# Reading a nanobody's grip on a ferredoxin domain

How does a small antibody domain hold a small iron-sulfur protein, and which of its side chains matter? The target is a (2Fe-2S) ferredoxin domain-containing protein from Eubacteriales, a relative of the ferredoxins that carry electrons in many cells. The binder is a nanobody, a single antibody domain of 126 residues, numbered here straight along the chain. Everything that follows, structures and outcomes alike, is computed by a model judging predicted interfaces; nothing has been measured.

The target sequence: MIELNVCIGSSCHVNGAHNVATSFQHLIEEYGLHDQINFAASFCMRQCGAQGVSVRLNGEPHRIAAESARTWFRENVLPLAGK

The starting nanobody: QVQLVESGGGLVQPGGSLRLSCAASGSDLSIKATGWYRQAPGKQRELVAHIYPDGRIDYADSVKGRFTISRDNAKNTVYLQMNSLKPEDTAVYYCNERPVEETPDGLTINYGKASWGQGTQVTVSS

The two are predicted to dock like this:
Amino acid sequence: MIELNVCIGSSCHVNGAHNVATSFQHLIEEYGLHDQINFAASFCMRQCGAQGVSVRLNGEPHRIAAESARTWFRENVLPLAGK
Amino acid sequence: QVQLVESGGGLVQPGGSLRLSCAASGSDLSIKATGWYRQAPGKQRELVAHIYPDGRIDYADSVKGRFTISRDNAKNTVYLQMNSLKPEDTAVYYCNERPVEETPDGLTINYGKASWGQGTQVTVSS
């Protein structure tokens, strides 16, 4: 089971986290990955001063631009699902 | 069994207003992450607004200042007040709800367990 978590904390000035989450949801549906990915979104406490959107993939932290979410998913998540 | 029923859509002129309602049964929206989404023909479904159990609210940039999400816990209903409507707001509007869990990462929303309504059409045209 692939663990994918997007930070959606409202106390930080991270823009586009909800767009990242929506993009990931669409890609999971598009590639039929519901049974392989445990997708969640969490309120992260530590987003002050940071650029981009915080994402965890199998516990590993990543920081991505919202506009790069689909490309990042295809490059980093799809290989883990054997796609 | 969770059931979400949207209402309040319709045809309205540019600059007009509509109020959408999402009434829930089988789920207590006061402890869920509830959102409004919209899908225009030929486009992907996009987030419009979220309201969370602790009262935090997120809006898409395209609707900030024009739309207001609110929740009436006594009626188990979430609303979307839409003002200054534009033709670009034309879409089917859906509400959803997602469970929220406490985890070491804080309050966490499970995206794999969403319940969706059937949608209500909003058309903004002369």

How does the starting design sit? Its third binding loop, CDR3, does much of the work. Tyr111, Ile109 and Leu107 pair backbone to backbone with the target's Phe39, Ala41 and Phe43, while Thr108 hydrogen-bonds to the target's Ser42 and Asp105 forms a salt bridge with the target's Arg56. In CDR2, Tyr52 and Arg56 lie against the target's Phe43, and Tyr52 also meets Ile8. The framework adds Gln44 and Arg45 at the target's His26, and Leu47 at His18. This is the first template; each design below changes the template of the moment.

## 1. R56S and Y59F

Take two CDR2 residues together. Arg56 rests its long side chain on the target's Phe43, and Tyr59 only grazes His18. R56S puts a short polar group in place of the arginine, and Y59F removes the tyrosine's hydroxyl. In terms of binding, is this variant an improvement or a regression over the template?

A regression, by the model's prediction, so the template stays. Neither new side chain is placed with confidence, so there are no new contacts to read. Serine is probably too small to replace arginine's cover over Phe43, but with two replacements made at once, the loss cannot be divided between them.

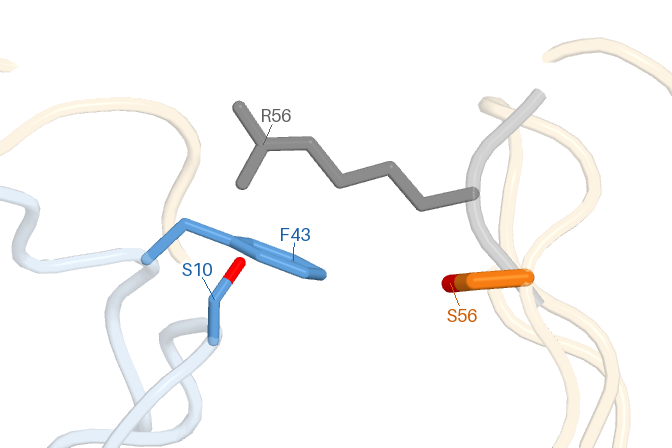
The R56S replacement with the target's Ser10 and Phe43; the old side chain is gray, the new one orange and the target's residues blue. Each close-up shows one of several predicted models, with close polar atoms joined by dashes; the text counts only contacts that most of the models share.

## 2. N110M and G112T

Now move to CDR3. Asn110 lightly brushes the target's Asn38, Phe39 and Ala40, and Gly112, with no side chain, just reaches Phe39. N110M brings a longer, greasier side chain, and G112T brings a small branched one with a hydroxyl. Is the double variant a stronger or weaker binder than the template?

Stronger, the model predicts, and it becomes the new template. Met110 now lies against Ala40, while Thr112 packs on Phe39 and pairs with it backbone to backbone. Elsewhere, Asp58 meets Val14 and Asp61 both touches and hydrogen-bonds to Asn15, though Thr108 loses its packing on Ser42 and Tyr111 its packing on Ala40. The likely gain is extra nonpolar surface against the strand, but the two replacements came together and share the credit.

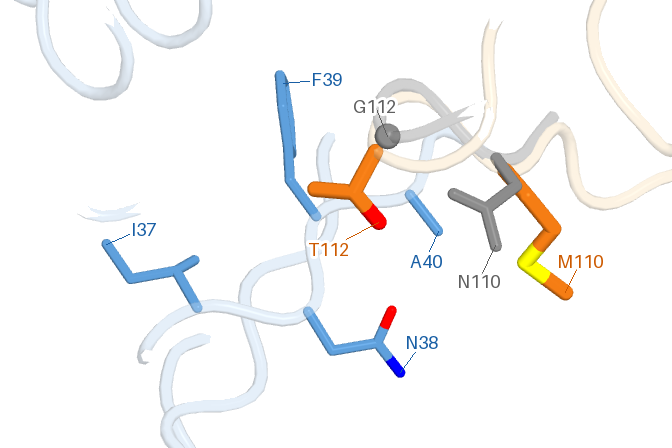
The N110M and G112T replacements beside the target's Ile37, Asn38, Phe39 and Ala40.

## 3. R98K

What of a replacement that keeps the charge? Arg98, in CDR3, does no more than skim the target's Gln25. R98K leaves a positive side chain there, with a different head group. Does this variant hold on to the target more tightly?

Seemingly yes, in the model's estimate, and Lys98 joins the template. Yet Lys98 skims Gln25 just as the arginine did. The changes lie elsewhere: the side chain of Thr112 now hydrogen-bonds to the backbone of Phe39, while Asp58 gives up its packing on Val14. Nothing at position 98 itself explains the gain.

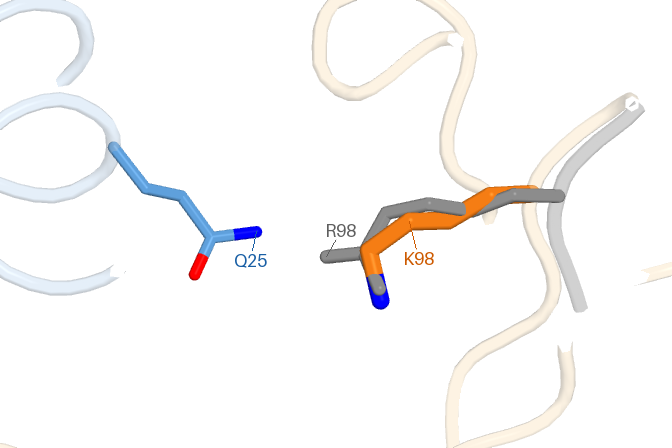
The R98K replacement and the target's Gln25.

## 4. Y111L

Tyr111, in CDR3, touches the target's Ala21, Gln25, Phe39 and Ala41, and its backbone pairs with that of Phe39. Y111L keeps a nonpolar side chain but gives up the aromatic ring and its hydroxyl. Is the variant an improvement or a regression over the template?

A regression, and a large one by prediction; the template is unchanged. The model offers no trustworthy position for Leu111, so what replaces the old contacts is unknown. The plausible reading is that being nonpolar is not enough here, and that leucine misses the tyrosine's broad ring.

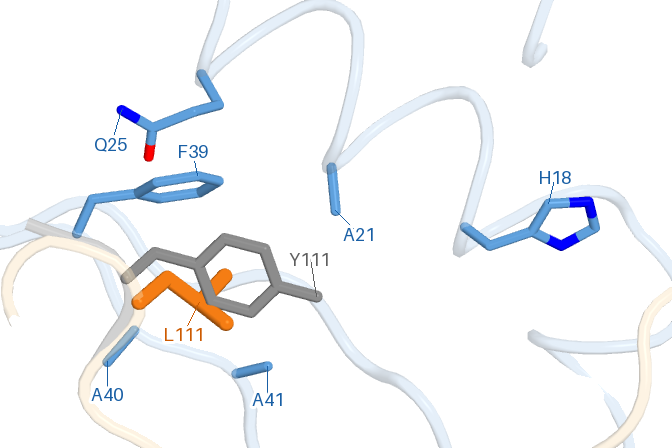
The Y111L replacement with the target's His18, Ala21, Gln25, Phe39, Ala40 and Ala41.

## 5. D58G and T112M

Here two loops change at once. In CDR2, Asp58 lies against the target's His13 and His18 and hydrogen-bonds to His18; D58G removes that side chain altogether. In CDR3, Thr112 packs on Ile28 and Phe39, pairs with Phe39 through its backbone and bonds to that residue's backbone through its side chain; T112M trades the hydroxyl for a longer, flexible chain. Is the result a stronger or weaker binder than the template?

Much weaker, the model expects, and the template stands. Neither new residue is confidently placed. Methionine cannot supply the hydrogen bond that threonine's hydroxyl made, and glycine cannot supply aspartate's, so either loss could contribute. The design does not say which matters more.

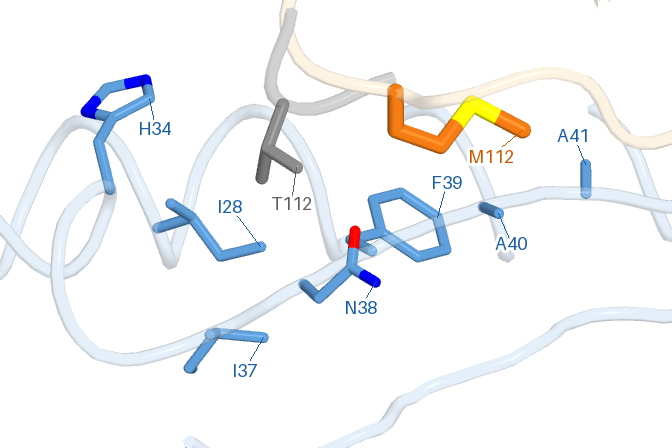
The T112M replacement, laid onto the earlier design's pose, with the target's Ile28, His34, Ile37, Asn38, Phe39, Ala40 and Ala41.

## 6. Y111S and T112M

What if T112M is paired with a neighbor instead? Y111S shrinks the tyrosine that touches Ala21, Gln25, Phe39 and Ala41 to a small polar side chain, and T112M again replaces the threonine that packs on Ile28 and Phe39 and bonds with Phe39. Does this variant hold on to the target more tightly?

Seemingly not; its predicted grip loosens greatly, and the template remains. Once more the model cannot settle the new side chains. Serine has far less surface than tyrosine to lay against this patch, which probably hurts, but the share owed to T112M stays hidden.

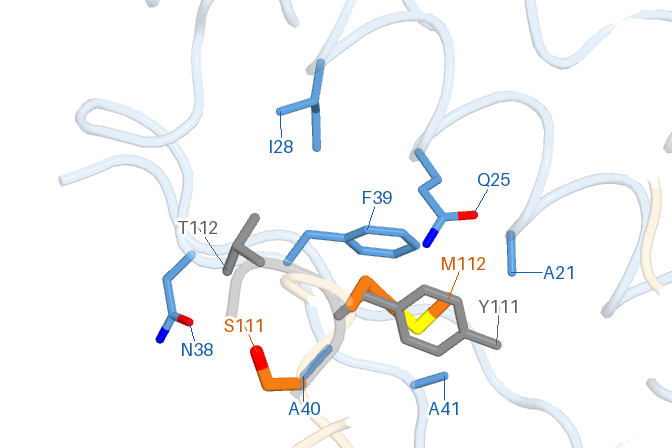
The Y111S and T112M replacements, laid onto the earlier design's pose, with the target's Ala21, Gln25, Ile28, Asn38, Phe39, Ala40 and Ala41.

## 7. Y52Q

Back in CDR2, Tyr52 packs on the target's Phe43, one aromatic residue against another. Y52Q puts a flexible, polar amide there. In binding terms, improvement or regression over the template?

A regression, predicted to be large, so Tyr52 is kept. Gln52 makes only a faint contact with Phe43. That fits simple chemistry: a polar amide is likely a poorer partner for an exposed aromatic ring than another ring is.

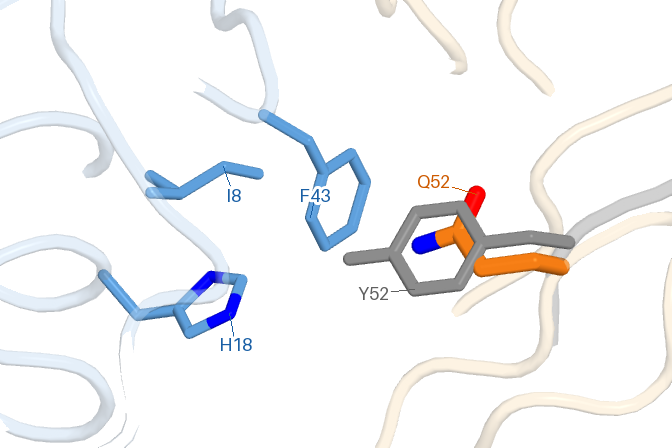
The Y52Q replacement near the target's Ile8, His18 and Phe43.

## 8. Y52G

Suppose the side chain at 52 disappears entirely. Tyr52's packing on Phe43 must then go, but might neighbors fill the space? Is the Y52G variant a stronger or weaker binder than the template?

Far weaker, according to the model, and the template holds. Gly52 keeps no lasting contact with the target. Neighbors do respond: the binder's Asp54 packs on Phe43, and the binder's Arg56 touches His13 and hydrogen-bonds to the backbone of Ile8. Thr112, however, loses its packing on Phe39. The new contacts apparently do not make up for the missing aromatic surface.

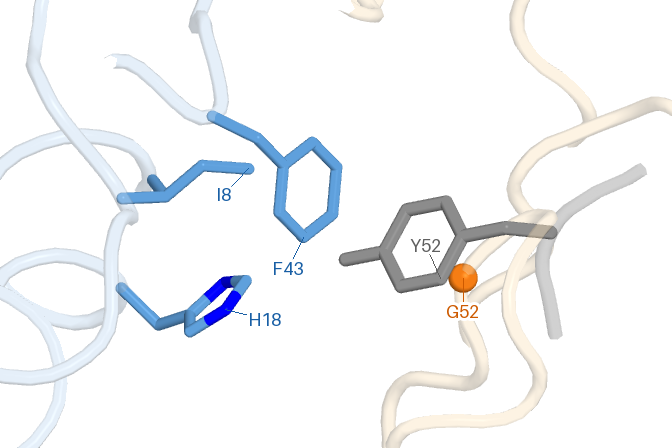
The Y52G replacement near the target's Ile8, His18 and Phe43.

## 9. R56S

Arg56 changed once before in company. What does it do alone? In the current template it still packs on the target's Phe43, and R56S is the only replacement. Does this variant hold on more tightly?

Seemingly not; the grip is predicted to loosen, though not drastically, and Arg56 stays. Ser56 finds no stable contact with the target. Its short side chain likely cannot cover Phe43 as arginine's long one does. This time no second replacement clouds the reading.

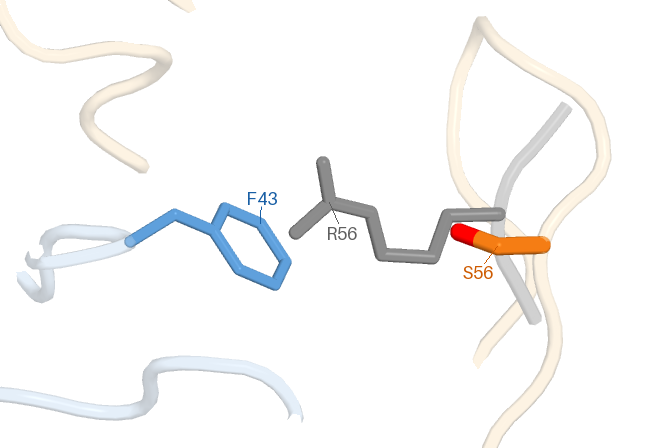
The R56S replacement and the target's Phe43.

## 10. D105W and Y111E

Two CDR3 positions change here. Asp105 now only lightly meets the target's Phe43 and Met45, and D105W makes it a large aromatic residue. Tyr111 still spans Ala21, Gln25, Phe39 and Ala41, and Y111E gives it a negative charge. Is the pair an improvement or a regression over the template?

A regression, and a severe one in the model's view; the template is untouched. Neither new side chain has a dependable position. A charged glutamate is probably ill suited to a patch containing Phe39 and two alanines, but the tryptophan's part cannot be separated out.

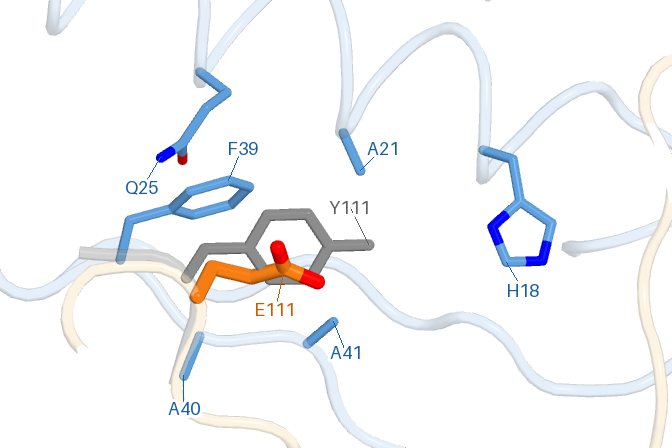
The Y111E replacement with the target's His18, Ala21, Gln25, Phe39, Ala40 and Ala41.

## 11. D58S

Does the charge at position 58 matter? Asp58 packs on the target's His13 and His18 and hydrogen-bonds to His18. D58S leaves a smaller, neutral side chain. Is the variant a stronger or weaker binder than the template?

Neither; the model puts it about level, and the template keeps Asp58. Ser58 still packs on His18, but the contact with His13 and the hydrogen bond are gone. The inference is that aspartate's extra contacts add little net predicted strength.

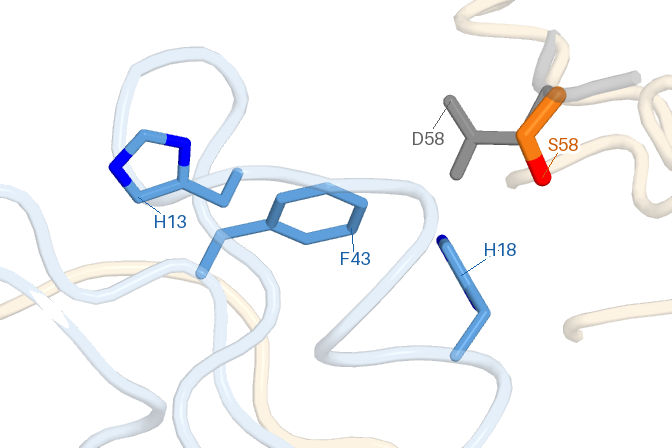
The D58S replacement with the target's His13, His18 and Phe43.

## 12. Y52W

If an aromatic ring faces Phe43, would a bigger one do? Y52W swaps Tyr52, which packs on that phenylalanine, for tryptophan. Does the variant hold on to the target more tightly?

Seemingly not; the predicted grip loosens, and Tyr52 remains. Trp52 turns up against Ile8 and His18 instead of Phe43. Around it, Asp105 regains its salt bridge with the target's Arg56, Thr108 packs on Ser42 and Tyr111 on Ala40, but Gln44 loses His26, the binder's Arg56 loses Phe43, and Asp58 loses its bond to His18. The larger ring probably does not fit the tyrosine's place without disturbing its surroundings.

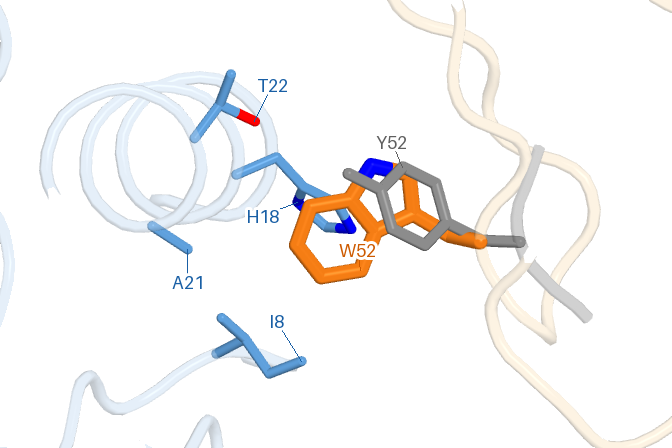
The Y52W replacement, with the old binder laid onto the new pose, and the target's Ile8, His18, Ala21 and Thr22.

## 13. L107Q

Leu107, in CDR3, packs on the target's Phe43 and pairs with it backbone to backbone. L107Q keeps a side chain of similar length but makes its end polar. Is this an improvement or a regression over the template?

A regression, again a large one by prediction, and Leu107 stays. The model cannot place Gln107 reliably, so the fate of the backbone pairing is unclear. A polar amide is likely a poor substitute for a greasy side chain against Phe43.

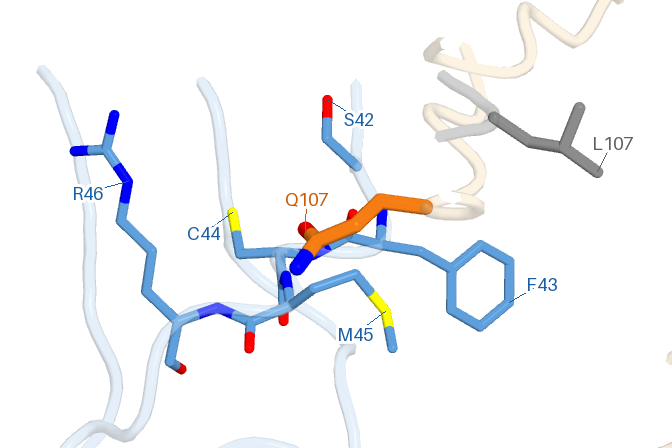
The L107Q replacement, laid onto the earlier design's pose, with the target's Ser42, Phe43, Cys44, Met45 and Arg46.

## 14. Y52N and I109L

Tyr52 packs on Phe43, and so does Ile109 from CDR3, whose backbone also pairs with the target's Ala41. Y52N brings a short polar side chain, while I109L merely moves a branch point. Is the double variant a stronger or weaker binder than the template?

Far weaker, the model predicts, so neither replacement is kept. Curiously, Asn52 and Leu109 retain the listed contacts of the residues they replace. The damage appears nearby: Met110 leaves Ala40, and Tyr111 and Thr112 both lose their backbone pairing with Phe39. Asparagine's lack of a ring may contribute, but the two replacements cannot be told apart.

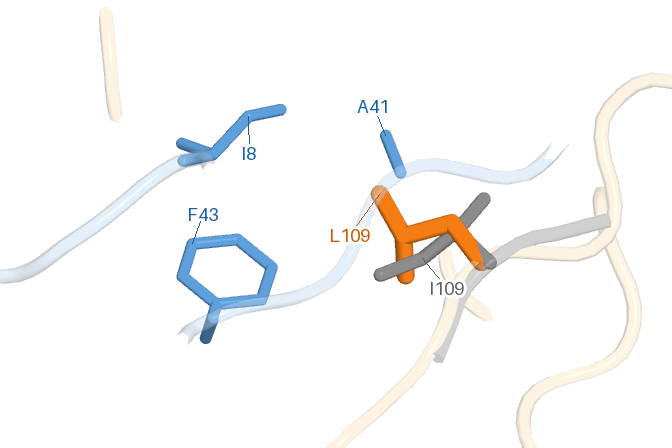
The I109L replacement with the target's Ile8, Ala41 and Phe43.

## 15. Y52I

Could a purely greasy side chain serve at 52? Y52I replaces the ring that packs on Phe43 with a branched, nonpolar chain. Does it hold on to the target more tightly?

Seemingly not; the model expects a looser grip, and the template is retained. Ile52 still packs on Phe43, and there are even additions: Asp105 bridges to the target's Arg56, Thr108 packs on Ser42 and Tyr111 on Ala40. The contacts alone do not explain the loss, though the missing aromatic ring is a reasonable suspect.

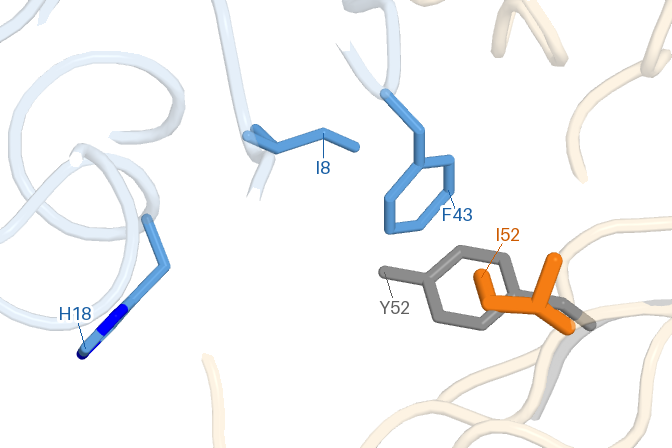
The Y52I replacement near the target's Ile8, His18 and Phe43.

## 16. Y111I

One more look at Tyr111, which touches Ala21, Gln25, Phe39 and Ala41 and pairs with Phe39 through its backbone. Y111I offers a compact, branched, nonpolar side chain. Improvement or regression over the template?

A regression, and a large one by the model's reckoning; Tyr111 stays. Ile111 keeps the backbone pairing and touches Gln25, Phe39, Ala40 and Ala41, but it no longer meets Ala21, and Leu47 loses its packing on His18. Isoleucine's smaller reach, without a ring, probably leaves part of the patch uncovered.

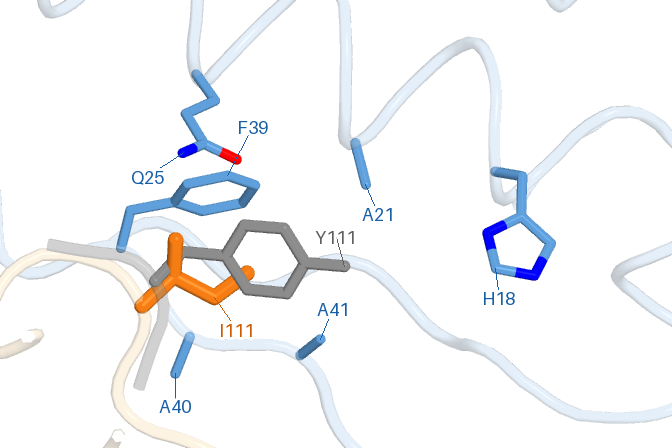
The Y111I replacement with the target's His18, Ala21, Gln25, Phe39, Ala40 and Ala41.

## 17. D58H

Return to position 58, where Asp58 packs on His13 and His18 and hydrogen-bonds to His18. D58H replaces its acid group with a larger aromatic ring. Is the variant a stronger or weaker binder than the template?

Stronger, the model predicts, and His58 enters the template. It packs on Val14, Asn15 and His18, giving up His13 and the hydrogen bond. The probable benefit is a broader surface laid along the target's helix.

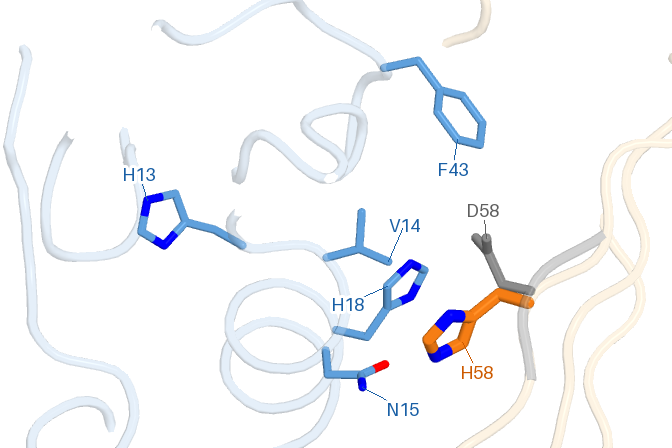
The D58H replacement with the target's His13, Val14, Asn15, His18 and Phe43.

## What this target wants

The best design overall is this last template, which carries N110M, G112T, R98K and D58H and is predicted to bind far more strongly than the starting nanobody.

The final sequence: QVQLVESGGGLVQPGGSLRLSCAASGSDLSIKATGWYRQAPGKQRELVAHIYPDGRIHYADSVKGRFTISRDNAKNTVYLQMNSLKPEDTAVYYCNEKPVEETPDGLTIMYTKASWGQGTQVTVSS

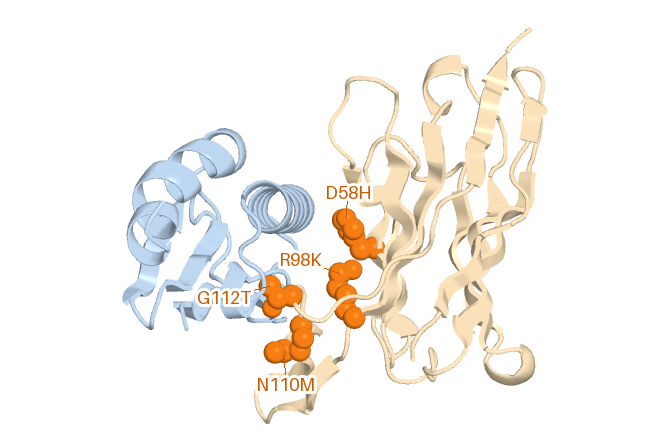
The whole final complex, with the target pale blue, the binder pale orange, and the side chains that differ from the start shown as orange spheres.

So what do the predictions favor? At 111, a tyrosine: leucine and isoleucine each cost a great deal alone, and serine and glutamate fared as badly in company. At 52, again a tyrosine, facing Phe43: glutamine and glycine were far worse, tryptophan and isoleucine worse, so neither greasiness nor a bigger ring is enough. Beside it, Arg56 is favored over serine, and Leu107 over a polar glutamine.

Position 58 is more forgiving. Serine matches aspartate, and histidine, with more surface for the helix, does better. At 110 and 112, methionine and threonine helped as a pair; methionine at 112 appeared only in poor designs that also changed another residue, so its own effect is uncertain. Lysine is favored over arginine at 98, for reasons the contacts do not show. Positions 59, 105 and 109 changed only alongside others and support no firm rule.

In short, the predictions favor a binder that pairs its CDR3 backbone with the target's strand from Phe39 to Phe43, sets tyrosines at 52 and 111, and keeps a long or greasy side chain at 56 and 107 against Phe43. They advise against shrinking those residues or making them more polar.